Biochemist: The target is an OmpR/PhoB-type domain-containing protein: MAKRKTPQTRRKRKAKRLQAGGISLDLENRCVTKGKVTVRLTPKECALLQTFMKNGGAVLTRKFLMKEVWDTDWTEDTRTLDVHVRWLREKIEDNPSKPVYLRTVRGVGYRFEVPG

The starting nanobody, numbered sequentially, is: QVQLAESGGGLVQPGGSLRLSCSASGGDFDGMDFGWYRQAPGKQRELVASIAIARLGETNYADSVKGRFTISRDNVEKRVYLEMNNLKPEDTAVYYCNAISREGEYWGQGTQVTVSS

Structure prediction before any mutation:
């Protein structure tokens, strides 16, 4: 059996996590760890955080986020996005009212940043 | 299983008032973000008003209803209200209660509001 030499075993262990600035997102178990605290995410929260972390530093428009996470081109109502961003902030920000990771870009959308 | 049921719709004259009620069951009411939507014939559904989870309670309104409509929540009775004053014919629509929870998004079946002289 040649499984020990296959890249699949190593790739499988590494492909299930994203890390940035002290935040670790486990895609397989849909949980986020910050410091020593681990909390579960709903499927939409996980997909949204994944989208932000994969695009760290980029300003993501409301239209882009609605399409990427909710698979919809209908952007006259983006309330569910704003609600889910608020819920993510409760889980990853020290102060959700003054976010340092998941920032609002007024009139455009949101941006994920590593605080520094 | 979250279930939403609207009531309080009906026929009213221009300038009149109605109060819509939405009962919510089967979930964590305090953790739900509620909205009232409306859909007139031949138009897309639009957000009219929203109210944040119980702890926050922040409200938002469409420009077309500001000063005339008020959204509120009763966290003891598990109800969300839309107080509609100074009603106009353009407010005629089916009004839907919506809830966004961490488990999903839910809709009621709607209640008809008709504003006609």
């Amino acid at each position: 059996m040649a499984k020990r030499k296959t890249p699949q075993t190593r790739r499988k262990r590494k492909a299930k996590r994203l890390q940035a600035g002290g935040i670790s997102l486990d895609l397989e178990n849909r949980c986020v760890t910050k410091g020593k605290v681990t909390v579960r995410l709903t499927p939409k929260e996980c997909a949204l955080l994944q989208t932000f972390m994969k695009n760290g530093g980029a300003v993501l428009t409301r239209k882009f986020l609605m399409k990427e996470v909710w698979d919809t081109d209908w952007t006259e109502d983006t309330r569910t996005l704003d609600v889910h961003v608020r819920w993510l902030r409760e889980k990853i920000e020290d102060n959700p009212s003054k976010p340092v990771y998941l920032r609002t870009v007024r009139g455009v959308g949101y941006r994920f940043e590593v605080p520094g | 299983q979250v279930q939403l049921a609207e009531s309080g719709g009906g026929l009213v004259q221009p300038g009149g008032s109605l109060r819509l009620s939405c009962s919510a069951s089967g979930g964590d009411f305090d953790g739900m973000d509620f909205g009232w939507y409306r859909q007139a014939p031949g138009k897309q559904r639009e957000l009219v008003a929203s109210i944040a989870i119980a702890r926050l309670g922040e409200t938002n309104y469409a420009d077309s209803v500001k000063g005339r409509f008020t959204i509120s929540r009763d966290n003891v009775e598990k109800r969300v209200y839309l107080e509609m004053n100074n009603l106009k014919p353009e407010d005629t629509a089916v009004y839907y209660c919506n809830a966004i929870s961490r488990e999903g998004e839910y809709w009621g079946q709607g209640t008809q509001v008709t504003v006609s002289s």

Structural biologist: All structures and effects here come from comparing computationally predicted interfaces, not from measurements.

Biochemist: What do the binder mutations D33Y, F34M and L56Y do?

Structural biologist: They are predicted to be harmless but no help, so the starting design remains our reference. In CDR1, Tyr33 trades salt bridges to target Arg79 and Arg86 for packing against Trp87, and Met34 adds a backbone hydrogen bond to Arg79. CDR2's Tyr56 rests against Arg86. Polar contacts lost elsewhere may offset these additions.

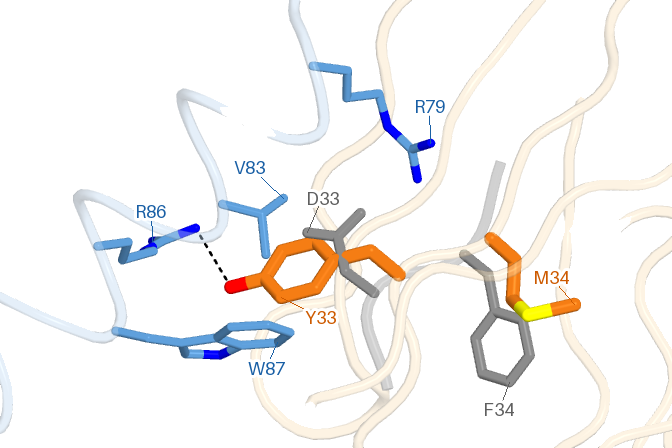
D33Y and F34M, old side chains gray and new orange, with target Arg79, Val83, Arg86 and Trp87 in blue. Here and below, any dashes link polar atoms that lie close in one sampled model; the discussion ignores those that don't recur across predictions.

Biochemist: What about F34Y, G35R and R102T?

Structural biologist: A large predicted loss, with no reliable binding arrangement. CDR3's Arg102 normally lies against target Thr42 and Trp87, while CDR1's Phe34 and Gly35 graze Arg79. Arg35 might crowd or repel that arginine, but no mutation is isolated.

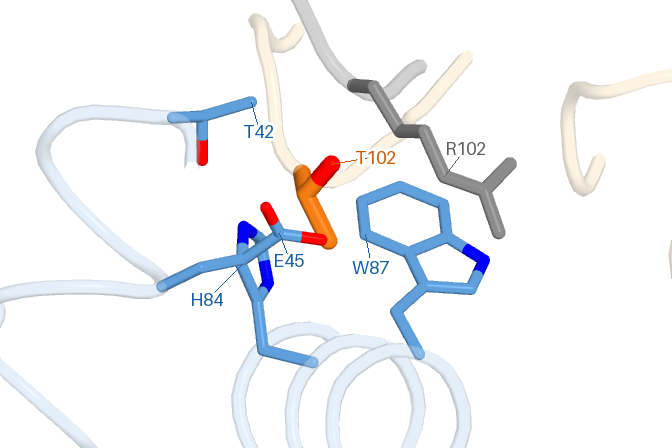
R102T overlaid on the reference pose, with target Thr42, Glu45, His84 and Trp87.

Biochemist: And A52F, R55K and N98P?

Structural biologist: The calculation strongly disfavors them and cannot place the binder confidently. In the reference, CDR2's Ala52 skims target Arg86, Arg55 pairs with Glu90, and CDR3's Asn98 hydrogen-bonds to Arg79. Proline cannot supply that side-chain bond, though any of the three could be responsible.

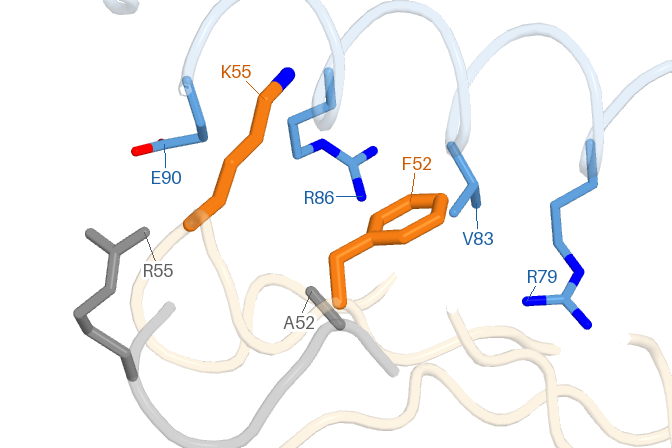
A52F and R55K overlaid on the reference pose, with target Arg79, Val83, Arg86 and Glu90.

Biochemist: How do F34L, R102H and E105D fare?

Structural biologist: They come out ahead in the prediction and become the reference. CDR3's shorter Asp105 turns a glancing contact with target Thr80 into a hydrogen bond. His102 keeps the Thr42 and Trp87 packing without arginine's charge near Lys91, and Leu34 still only grazes Arg79. The binder's Asp33 loses its bridge to Arg86.

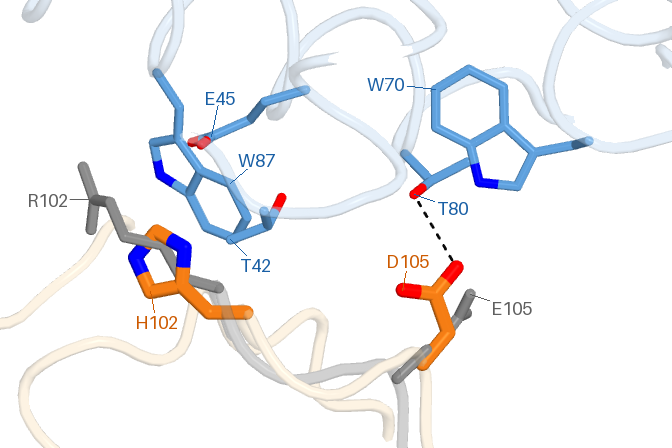
R102H and E105D with target Thr42, Trp70, Thr80 and Trp87.

Biochemist: What does D33G do alone?

Structural biologist: It is predicted to be very harmful, leaving the docking uncertain. Glycine removes the side chain that bridges to target Arg79 and leans on Val83, and it may also loosen CDR1.

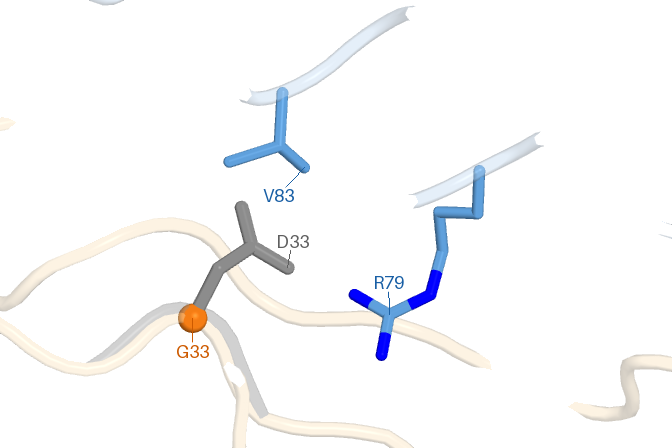
D33G overlaid on the reference pose, with target Arg79 and Val83.

Biochemist: And S50N, in CDR2?

Structural biologist: That variant is predicted to bind more weakly. Ser50 sits against target Arg79, where asparagine may be too large, but the modelled placement is too unsure to confirm it.

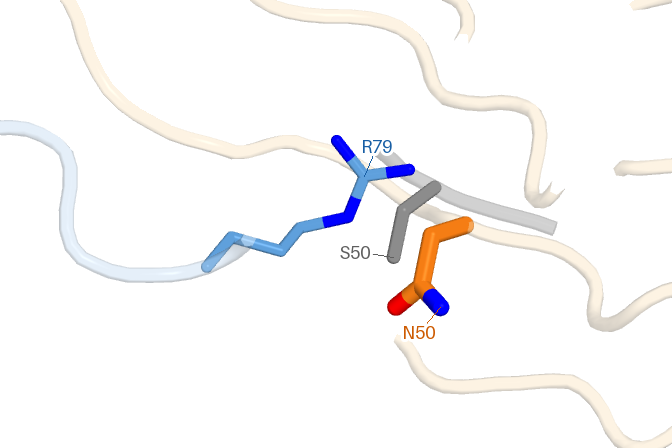
S50N with target Arg79.

Biochemist: The next step combines D33Y, G35A and H102R.

Structural biologist: A predicted gain, and all three carry forward. Tyr33 exchanges the bridge to target Arg79 for packing across Val83 and Trp87, a nonpolar patch suited to a ring. Arg102 gives up Thr42 and brings positive charge near Lys91, but pairs with Glu90. Ala35, like glycine, hardly meets Arg79, while the binder's Trp107 now reaches Trp74. The credit cannot be divided.

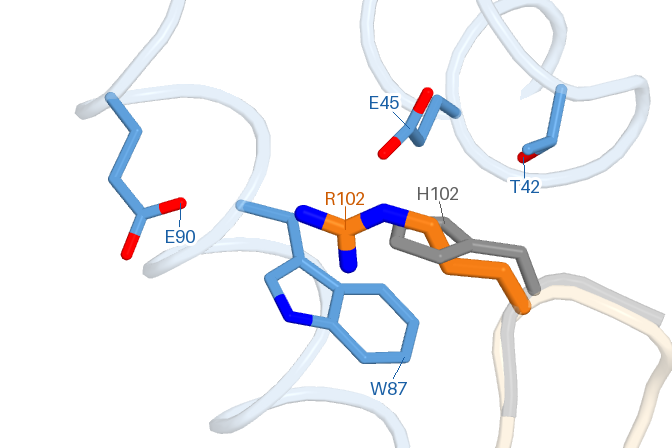
H102R with target Thr42, Glu45, Trp87 and Glu90.

Biochemist: What happens with D105E?

Structural biologist: It comes out behind in the prediction. Asp105 hydrogen-bonds to target Trp70 and Thr80, whereas glutamate merely brushes Thr80, and the binder's Trp107 loses Trp74. The charge is unchanged, so the extra methylene probably misplaces the carboxylate.

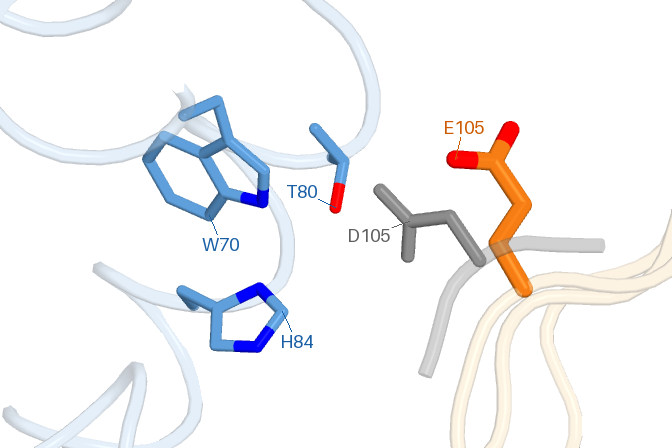
D105E with target Trp70, Thr80 and His84.

Biochemist: And D105E together with L34M and L56Y?

Structural biologist: The calculation disfavors this too. Met34 gains a backbone hydrogen bond to target Arg79, but Tyr56 scarcely reaches Arg86 and Glu90. The bonds to Trp70 and Thr80 disappear again, plausibly outweighing the additions.

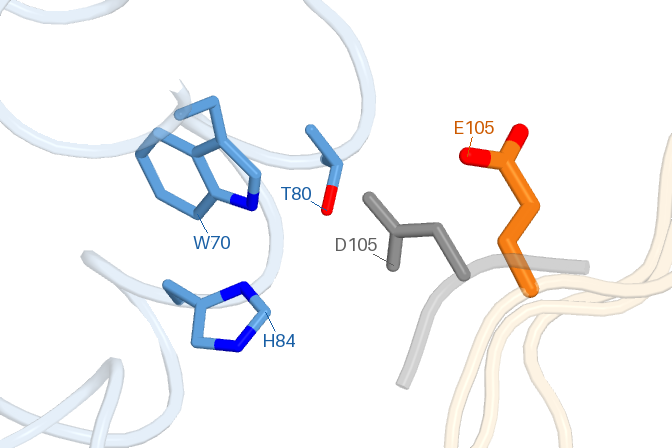
D105E in this combination, with target Trp70, Thr80 and His84.

Biochemist: What about A35W, R102I and D105N?

Structural biologist: The variant is predicted to bind far more weakly, with no dependable pose. Isoleucine cannot reproduce Arg102's bridge to target Glu90, asparagine alters the partner of Trp70 and Thr80, and Trp35 may crowd Arg79. Any of these could contribute.

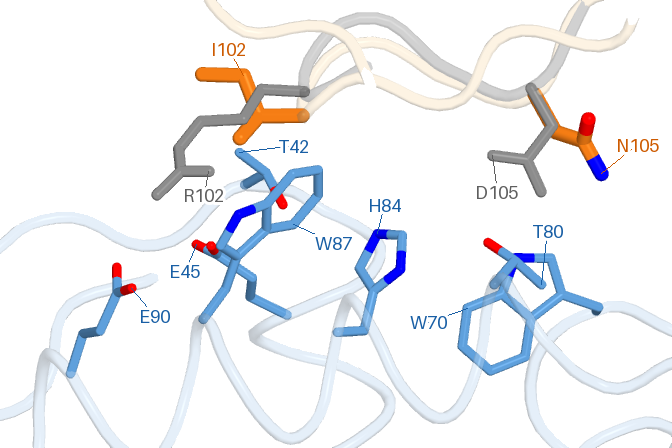
R102I and D105N overlaid on the reference pose, with target Trp70, Thr80, Trp87 and Glu90.

Biochemist: And A35V, S50A and I100K?

Structural biologist: A large predicted loss, and the binder's position is unresolved. Ala35 and Ser50 only skim target Arg79 in this reference, but CDR3's Ile100 nestles against Arg79, Thr80 and Val83. Lysine would put positive charge beside that arginine, making it a suspect, though an unproven one.

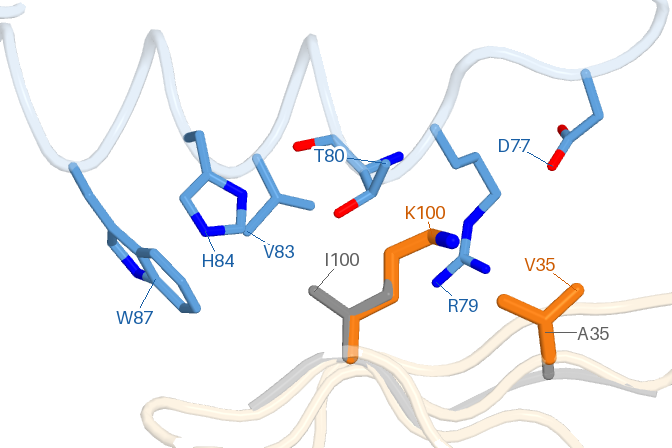
I100K and A35V overlaid on the reference pose, with target Asp77, Arg79, Thr80 and Val83.

Biochemist: How about Y33W, R55V and I100K?

Structural biologist: They fall far behind in the prediction, again without trustworthy contacts. They replace Tyr33 on target Val83 and Trp87, Arg55 against Arg86, and Ile100 beside Arg79. Lys100 is common to both steps, but never appears alone.

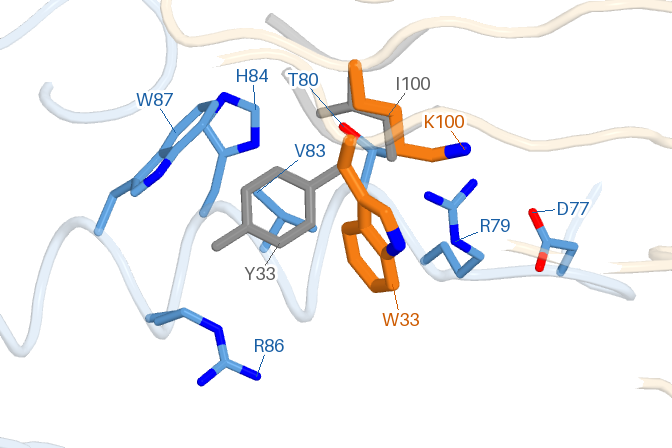
Y33W and I100K overlaid on the reference pose, with target Arg79, Val83, Arg86 and Trp87.

Biochemist: What does I53D do in CDR2?

Structural biologist: It is predicted to be helpful and joins the reference. Its own contacts don't explain why: Ile53 has no consistent partner, and aspartate sits near the like-charged target Glu90. The benefit may be indirect. The binder's Tyr33 now meets Arg86, Arg55 leaves that positive residue, and Ser50 and the Leu34 backbone engage Arg79, although Trp107 loses Trp74.

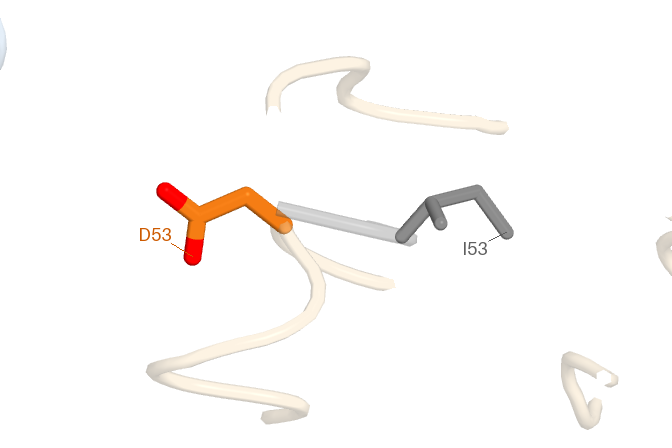
I53D, with no target residue near enough to draw.

Biochemist: And A35G, L56Y and S101A?

Structural biologist: The calculation favors them, so the reference changes again. Tyr56 keeps leucine's packing against target Arg86 and adds a hydrogen bond to Glu90, as a hydroxyl-bearing ring can. Position 35 still only grazes Arg79, as CDR3's position 101 does Trp87. Tyr56 is a plausible contributor, but earlier combinations containing it bring no gain, so context seems to matter.

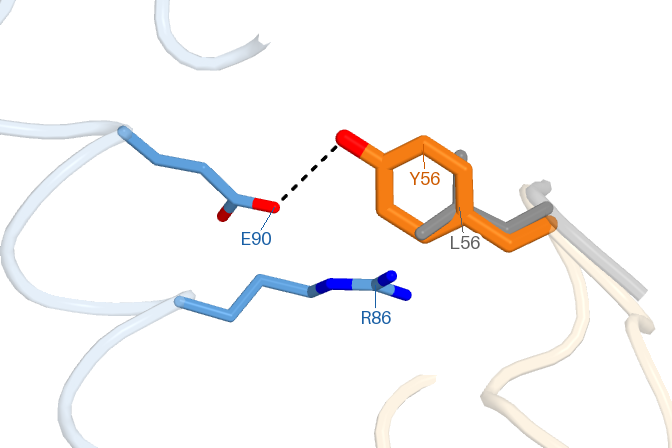
L56Y with target Arg86 and Glu90.

Biochemist: What about R102V?

Structural biologist: It is predicted to be harmful. Valine preserves the packing against target Thr42 and Trp87 but forfeits salt bridges to Glu45 and Glu90. In this reference, those apparently outweigh arginine's repulsion from Lys91.

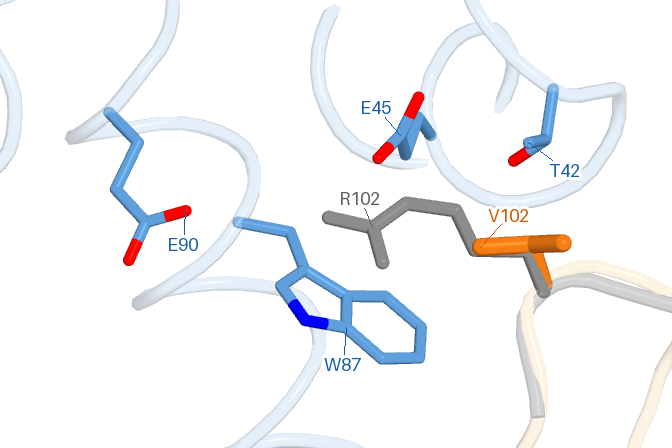
R102V with target Thr42, Glu45, Trp87 and Glu90.

Biochemist: And S50R?

Structural biologist: A large predicted loss. Arg50 gains a salt bridge to target Asp77 but presses its charge against Arg79, which loses contact with the binder's framework Leu47. Alongside S50N, this suggests there is little room here.

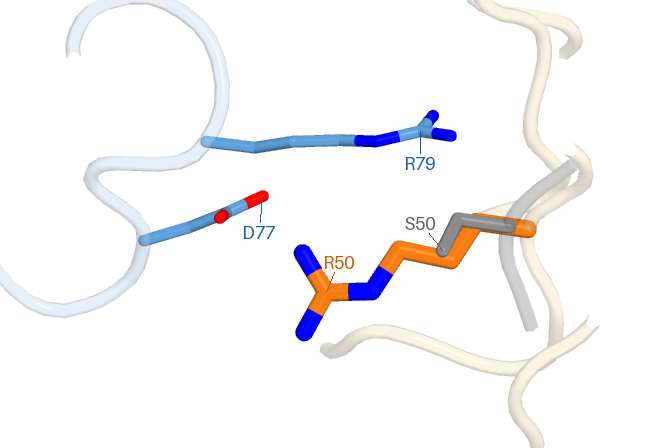
S50R with target Asp77 and Arg79.

Biochemist: Which design is best overall?

Structural biologist: The one carrying D33Y, F34L, I53D, L56Y, S101A and E105D comes out far ahead of the start, with a confidently predicted interface: QVQLAESGGGLVQPGGSLRLSCSASGGDFDGMYLGWYRQAPGKQRELVASIADARYGETNYADSVKGRFTISRDNVEKRVYLEMNNLKPEDTAVYYCNAIAREGDYWGQGTQVTVSS

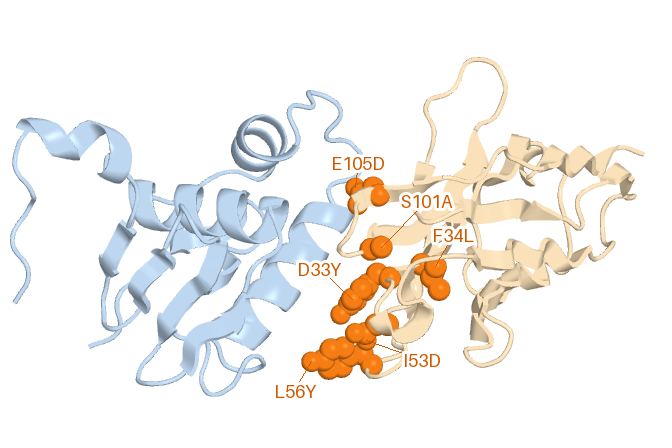
The final complex, target pale blue and binder pale orange, with side chains that differ from the start as orange spheres.

Biochemist: So what does this target want from a binder?

Structural biologist: The predictions favor surrounding target Arg79 with the binder's nonpolar Leu47 and Ile100, small Ser50 and the backbone of Leu34, while framework Tyr37 hydrogen-bonds to Asp77. In combination, they favor tyrosine at 33, covering target Val83, Arg86 and Trp87, and at 56, spanning Arg86 and Glu90. Charges are matched: binder Arg102 with Glu45 and Glu90, Arg55 with Glu90, and Glu58 with Arg86. Aspartate is preferred at 105, bonding to target Thr80, and at 53, for less clear reasons.

They disfavor glycine at 33, larger side chains at 50, valine at 102 and glutamate at 105. Bulk at 35 and lysine at 100 also look risky, though only combined mutations suggest it.